Designing a minibinder against a DjlA N-terminal domain protein

A tryptophan on one of the target's helices was the landmark of this site, with a phenylalanine, a methionine and a valine extending the nonpolar surface nearby. The target was a bacterial co-chaperone DjlA N-terminal domain-containing protein. None of these binders was made or assayed, so all structures and outcomes were computed.

Target sequence: MATTNDKEFRVKLETLSVSQQRQVAALFVQRVLGLSNDVRIKAALDMAMRADISDAELAVVSQAANTARVESYAQCGRDSDWNTQAGLFVAKAAVSCVRPDVEGQNLAWDAAMQVRVARTCEAASGDVTDHKEAEAQYAILDDFLSK

Starting binder, 94 residues: SSEKKRKKFRKFFRRQSRAFLKSMNKKGLIELDDDVDFDNEDDVLDFLNSQSPELRQKLIKIFGHLMDIMKQMMDNGDDFDDFDDFDDFDDFDD

The two are predicted to dock like this:
């Protein structure tokens, strides 16, 4: 059944294993990858796509992603424009892809929300004031689940 | 915890709205009055209604996206802790 709202979206995300949550989260972040210049973001996504991540590998990439987030945060603090805020939220979404699993949290849901904020920031900085990021995320999830 | 979540929601919305309006002010598209209290719904509505129809529509859409994201996060029990980073941005803002 096609996902048409966030209630359905969240229910479907809750059916995913942690490995699947990382993979879907990475697919969400790929949509906004161009809003960041930091190579550590792509490295985090590449790790998140792996089905068999060791704790040691996860810790290394998670630390790198968090460093990217902290550096993006510092840049955003010096310049309040929407473009630097978009980059910050891309980095936050990448951190969600590779952070340790926490009971009661869904990595893909958290990444999805961060990506929507990044897209909203991009829209605010340009001539395009509307976006359909939620609908795009629904389609990504439905395609993922169809396999 | 409901009041704590509402406080964090208002803080996030205020920060994003402020950042957007400061960018427009810097570009000369608006003149942002320091008197606008973004925690006061009436002040926000008065500000929006004083803008051109085109700018008001853009602001409504942008704020609408932010409100929708926040509502979904609140409805799913999110505590907004990952959004607290924006408090530190005020330290660099004149």

The tryptophan was target W82, and it met the binder's first helix. The binder's third helix ran from target T129 past V117 and M113 to W109, and its fourth lay against target Y73. Each candidate made several swaps in the binder and was compared with the parent sequence, the best design so far.

The first candidate combined K58->R, L66->F and M73->Y. The old side chains touched target G126 and T129, T120, and M113, respectively. Predicted affinity was essentially unchanged, and the parent stayed. The arginine bonded to the target's A123 backbone instead, the phenylalanine added target W82, and the tyrosine kept M113. Extra bulk brought no evident benefit.

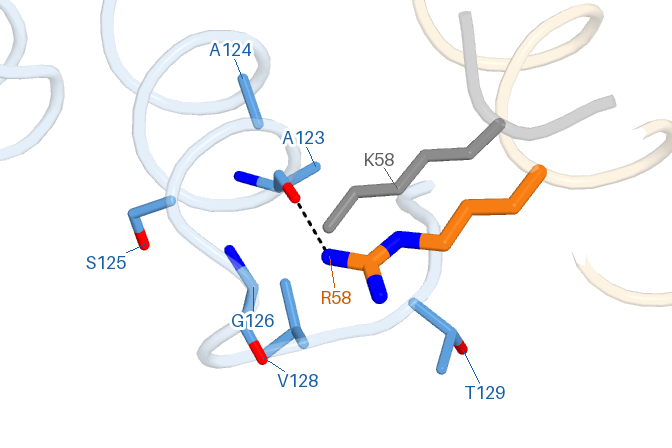
K58->R near target A123, G126 and T129, with the old side chain gray, the new one orange and target residues blue. Each close-up shows one of several predicted models, with close polar atoms joined by dashes; the text goes by what most predictions agree on, which may be fewer bonds.

Next came A19->L, K61->R, L66->I and F89->Y. Binder A19 grazed target W82, K61 formed a salt bridge with target D130, L66 met target T120, and F89 rested on target Y73, C76 and G77. The candidate came out behind in the prediction. It could not be placed reliably, leaving no contacts to explain why.

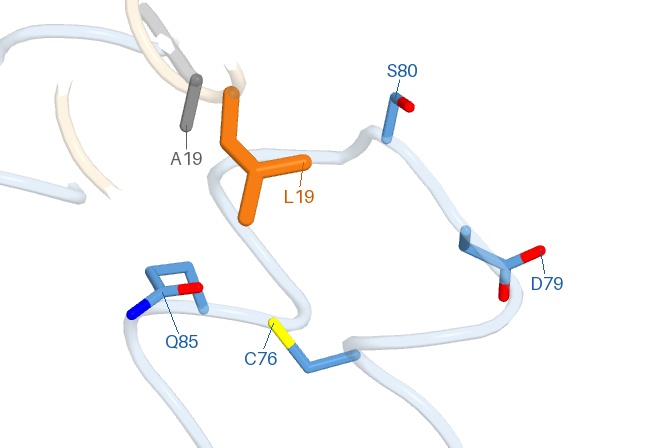
A19->L near target C76, S80 and Q85.

Q16->I, K26->Y and Q72->F replaced a glutamine brushing target W82 and Q85, a lysine with no lasting partner, and a glutamine against target D6 and W109. This set scored below the parent. Its binding geometry was uncertain, so the cause remained open.

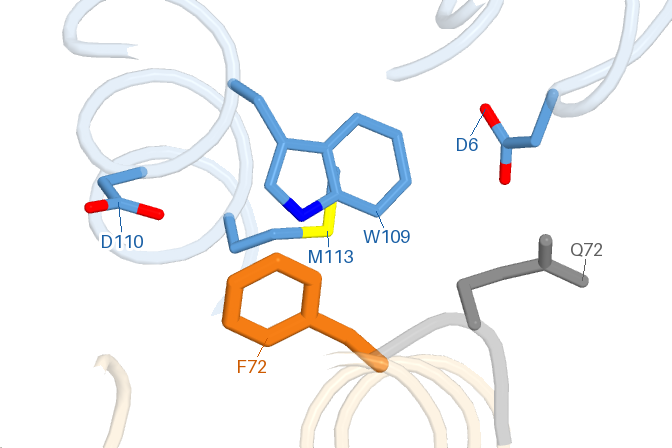
Q72->F, laid onto the parent's pose, near target D6, W109 and M113.

I69->Q, D82->E and F86->Y altered residues touching target M113, R116 and V117, K92, and L88, respectively. They were expected to reduce affinity. No dependable complex emerged, though making two nonpolar contacts more polar may have contributed.

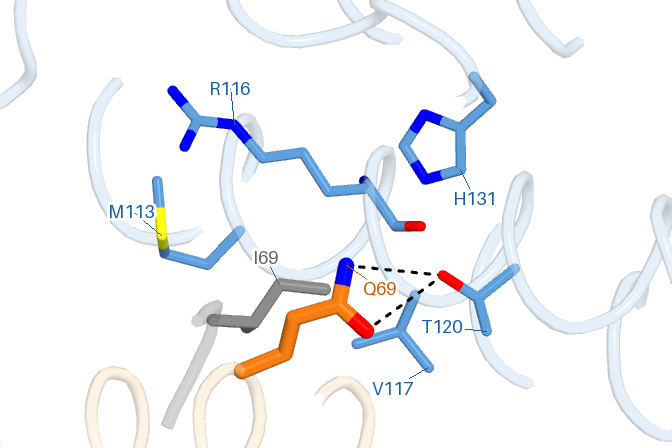
I69->Q near target M113, R116 and V117.

A19->L returned with H65->Q and D88->N. Binder H65 had hydrogen-bonded to target D130 and leaned on H131, while A19 and D88 made only glancing contacts. Predicted affinity was far higher, and this became the parent sequence. The leucine reached target S80, D81 and W82, the glutamine bonded to target T120, H131 and the T129 backbone, and the asparagine still only skimmed target Y73. Better filling and new hydrogen bonds were both plausible causes, although the leucine had not sufficed in its earlier combination.

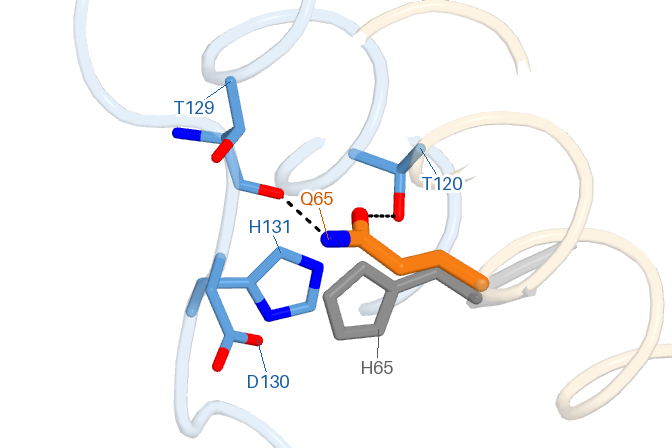
H65->Q near target T120, T129, D130 and H131.

R15->F, L19->A and N76->D removed an arginine bonded to the target's C76 backbone, the new leucine, and an asparagine against target R10 and W109. The candidate fell far behind in the prediction. F15 met target C76, Q85 and L88, and D76 formed a salt bridge with target R10, but A19 touched only target Q85. Those additions probably could not replace the leucine's cover of W82 or the arginine's polar head.

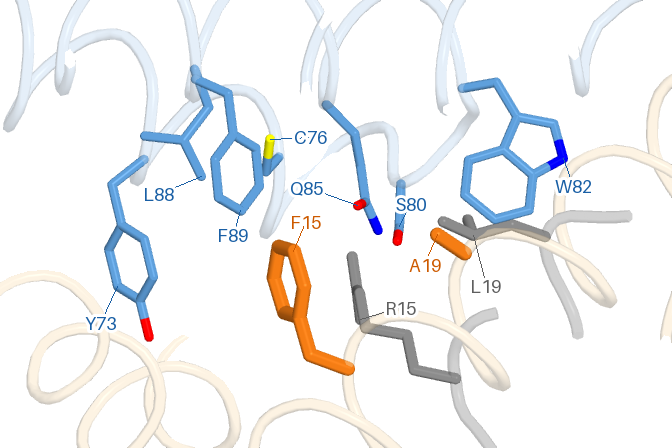
L19->A and R15->F near target C76, S80, W82 and Q85.

R15->F was also tried with L66->M and F86->L, where the leucine touched target T120 and the phenylalanine target Q85 and F89. The trio was predicted to be severely damaging. Without a trustworthy model of the complex, no one swap could be blamed.

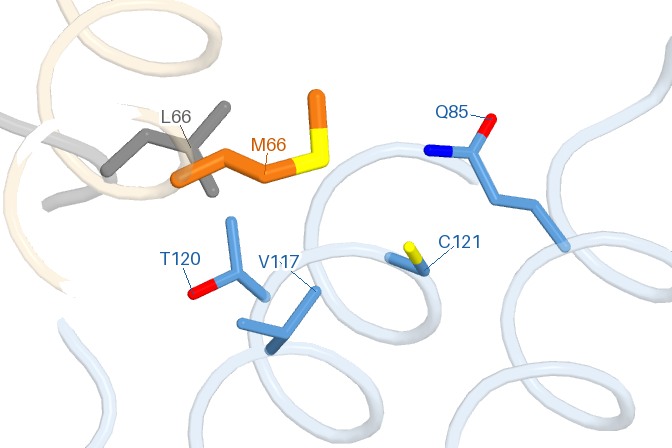
L66->M near target V117, T120 and C121.

Another candidate joined R15->F to Q16->F and D46->K. Binder Q16 lay on target W82 and bonded to Q85, whereas D46 had no regular partner. It scored far below the parent. Both new rings settled on target F89, and binder L19 lost target D81 and W82. The rings may have drawn the first helix away from its polar partners.

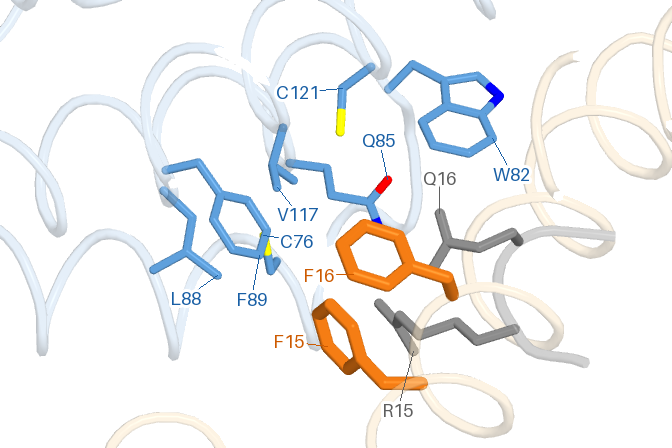
Q16->F and R15->F near target W82, Q85 and F89.

F63->M, I69->A and D78->S changed a residue outside the interface, the isoleucine on target M113, R116 and V117, and an aspartate bonded to target W109. The set came out ahead in the prediction and was carried forward. The alanine made only slight contact, binder L66 gained target V117, and the serine bonded to target D110. Removing a negative charge near D110 may have helped, as may a closer seating of the third helix.

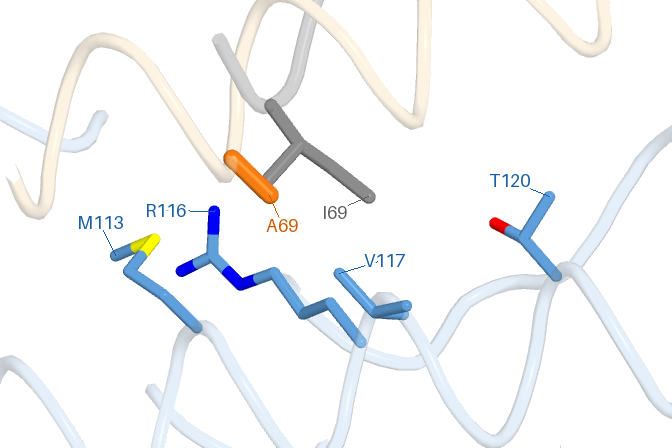
I69->A near target M113, R116, V117 and T120.

L19->S, M73->H and F89->G replaced nonpolar side chains at target W82, at target D110, M113 and Q114, and at target Y73, respectively. Predicted affinity was much lower. The binder found no convincing placement, perhaps because it gave up nonpolar surface all along the site.

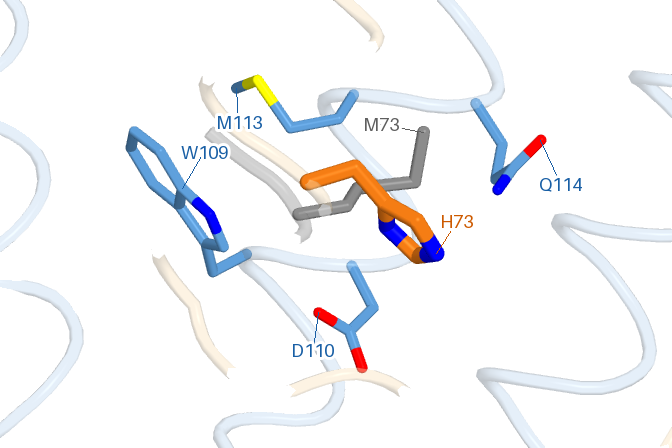
M73->H near target D110, M113 and Q114.

Q16->L, A69->Y, M73->N and D93->N came together. Binder Q16 bonded to target Q85, A69 and M73 faced target M113, and D93 was free. The swaps were expected to reduce affinity sharply. The binder shifted, with Y69 reaching target R116, V117 and H131, while L16 and N73 kept only faint contacts. The tyrosine may have propped up the helix just as the asparagine weakened its hold.

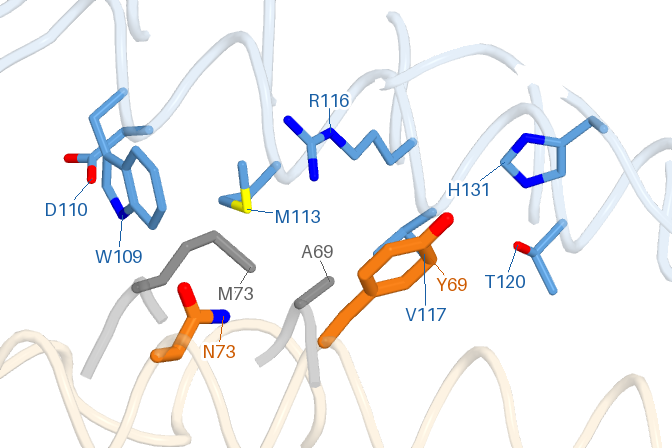
M73->N and A69->Y near target M113, R116, V117 and H131.

L19->I, M73->F and N76->V altered the contacts at target W82 and M113, and an asparagine bonded to target R10, D110 and the N106 backbone. This candidate scored well below the parent. I19 kept the leucine's partners and F73 kept target M113 and Q114, but V76 held nothing. Its inability to make side-chain hydrogen bonds was the likeliest cost.

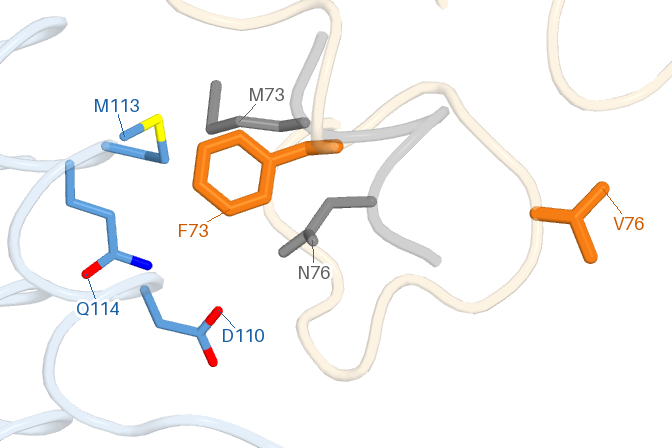
N76->V and M73->F near target D110, M113 and Q114, with the parent laid onto the new pose.

R15->N, K58->T and A69->L involved an arginine then skirting target S80 and Q85, a lysine on target T129, and the alanine near target V117. The prediction put the result far behind. N15 lost touch and T58 scarcely reached target T129, while L69 met target R116 and V117. Since the similar isoleucine had served at 69 before, the shortened side chains may have mattered more.

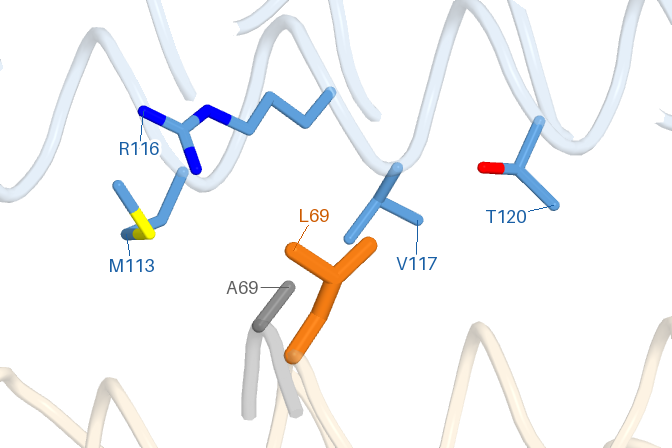
A69->L near target M113, R116 and V117.

L19->F, L66->K, N88->W and F89->L replaced residues on target W82, on target V117 and T120, and, for the last two, on target Y73. They were predicted to be very damaging. F19 spread onto target C76 and Q85, and K66 bonded to Q85, but W88 made no stable contact and L89 retained only target Y73. A charge beside target V117 and a thinner grip by the fourth helix were likely penalties.

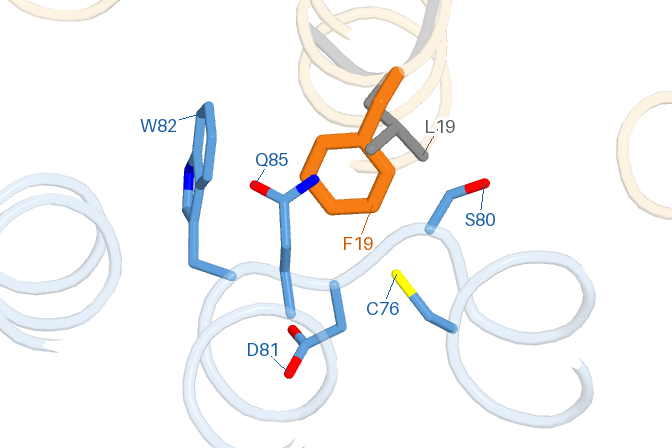
L19->F near target C76, S80, W82 and Q85, with the parent laid onto the new pose.

S23->T, Q72->G, M73->I and D79->G followed. Binder S23 grazed target W82, Q72 lay on target W109 and M113, M73 met target D110, M113 and Q114, and D79 had no partner. The combination was predicted to be advantageous and became the parent sequence. T23 both bonded to and rested on target W82, G72 kept a backbone bond to target W109, and I73 held target M113 and Q114. Threonine's hydroxyl and methyl plausibly suited the indole ring, though no swap was isolated. Binder Q65 lost its bonds to target T120 and H131, so these appeared dispensable.

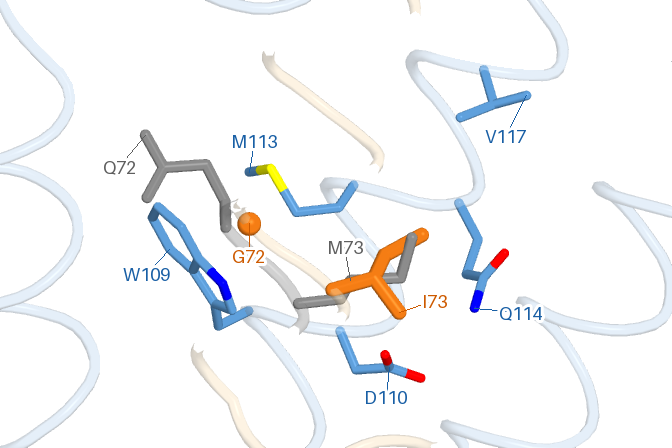
M73->I and Q72->G near target W109, M113 and Q114.

F12->W, M70->I, G72->D and F89->Y were then combined. Binder F12 and M70 touched target F89, G72 bonded to target W109, and binder F89 lay on target Y73 and G77. Predicted affinity dropped steeply. W12 and I70 kept their partners, but D72 sat near target D6 and Y89 left the interface. Charge repulsion and a poorly accommodated hydroxyl were reasonable suspects.

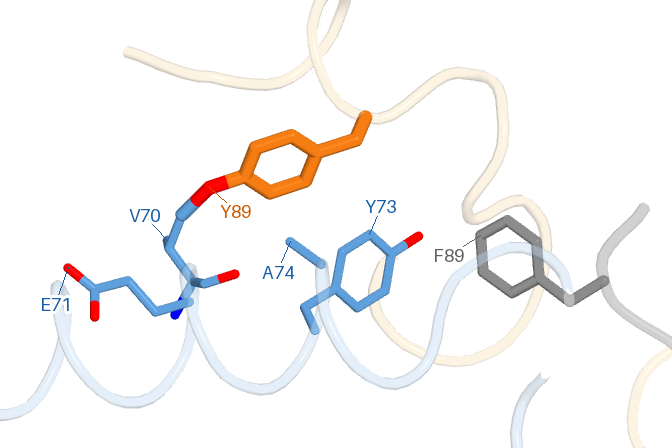
F89->Y near target V70, E71, Y73 and A74, with the parent laid onto the new pose.

F12->K and F83->D removed rings touching target F89, while R15->Y and Q16->Y replaced residues bonded to target Q85. The set was predicted to be tolerated, without displacing the parent. K12 and D83 lost contact, but the tyrosines preserved the hydrogen bonds and added packing on Q85, which may have compensated. Unlike phenylalanine, tyrosine retained a polar tip.

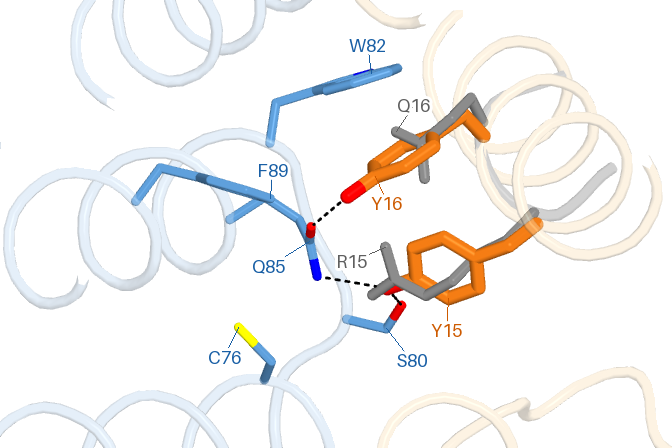
R15->Y and Q16->Y near target S80, W82 and Q85.

The best design thus carried A19->L, S23->T, F63->M, H65->Q, I69->A, Q72->G, M73->I, D78->S, D79->G and D88->N. It came out far ahead of the start in the prediction, with a confidently modelled interface.

Final binder: SSEKKRKKFRKFFRRQSRLFLKTMNKKGLIELDDDVDFDNEDDVLDFLNSQSPELRQKLIKIMGQLMDAMKGIMDNGSGFDDFDDFDNFDDFDD

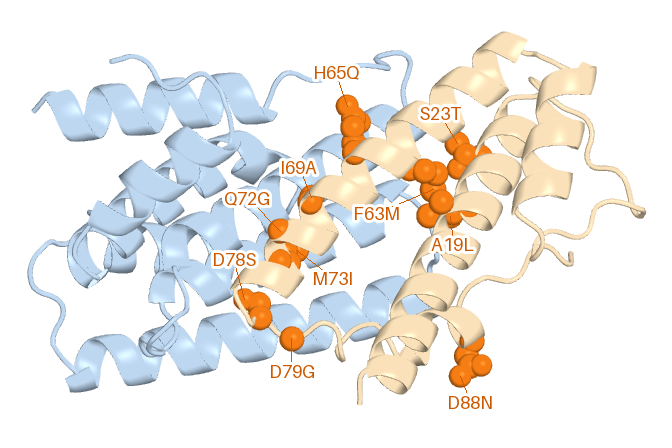
The final complex, with the target pale blue, the binder pale orange and side chains differing from the start as orange spheres.

The predictions favored covering target W82 with leucine at binder position 19, phenylalanine at 20 and threonine at 23, flanked by long hydrogen-bonding side chains at 15 and 16 for target S80 and Q85. Along the third helix, they favored nonpolar L66, M70 and I73 against target V117, F89 and M113, with small residues at 69 and 72. Polar binder residues secured the ends: K58 and K61 at the target loop around D130, Q65 at target T120, and neutral N76 and S78 at target R10 and D110. Binder F89 stayed against target Y73 in every improvement.

Candidates fared poorly in the predictions when they shrank residue 19, put phenylalanine at 15, replaced binder N76 or F89, placed a charge beside target V117, or brought an acid near target D6. Because the swaps always came in groups, these preferences remained inferences about individual positions.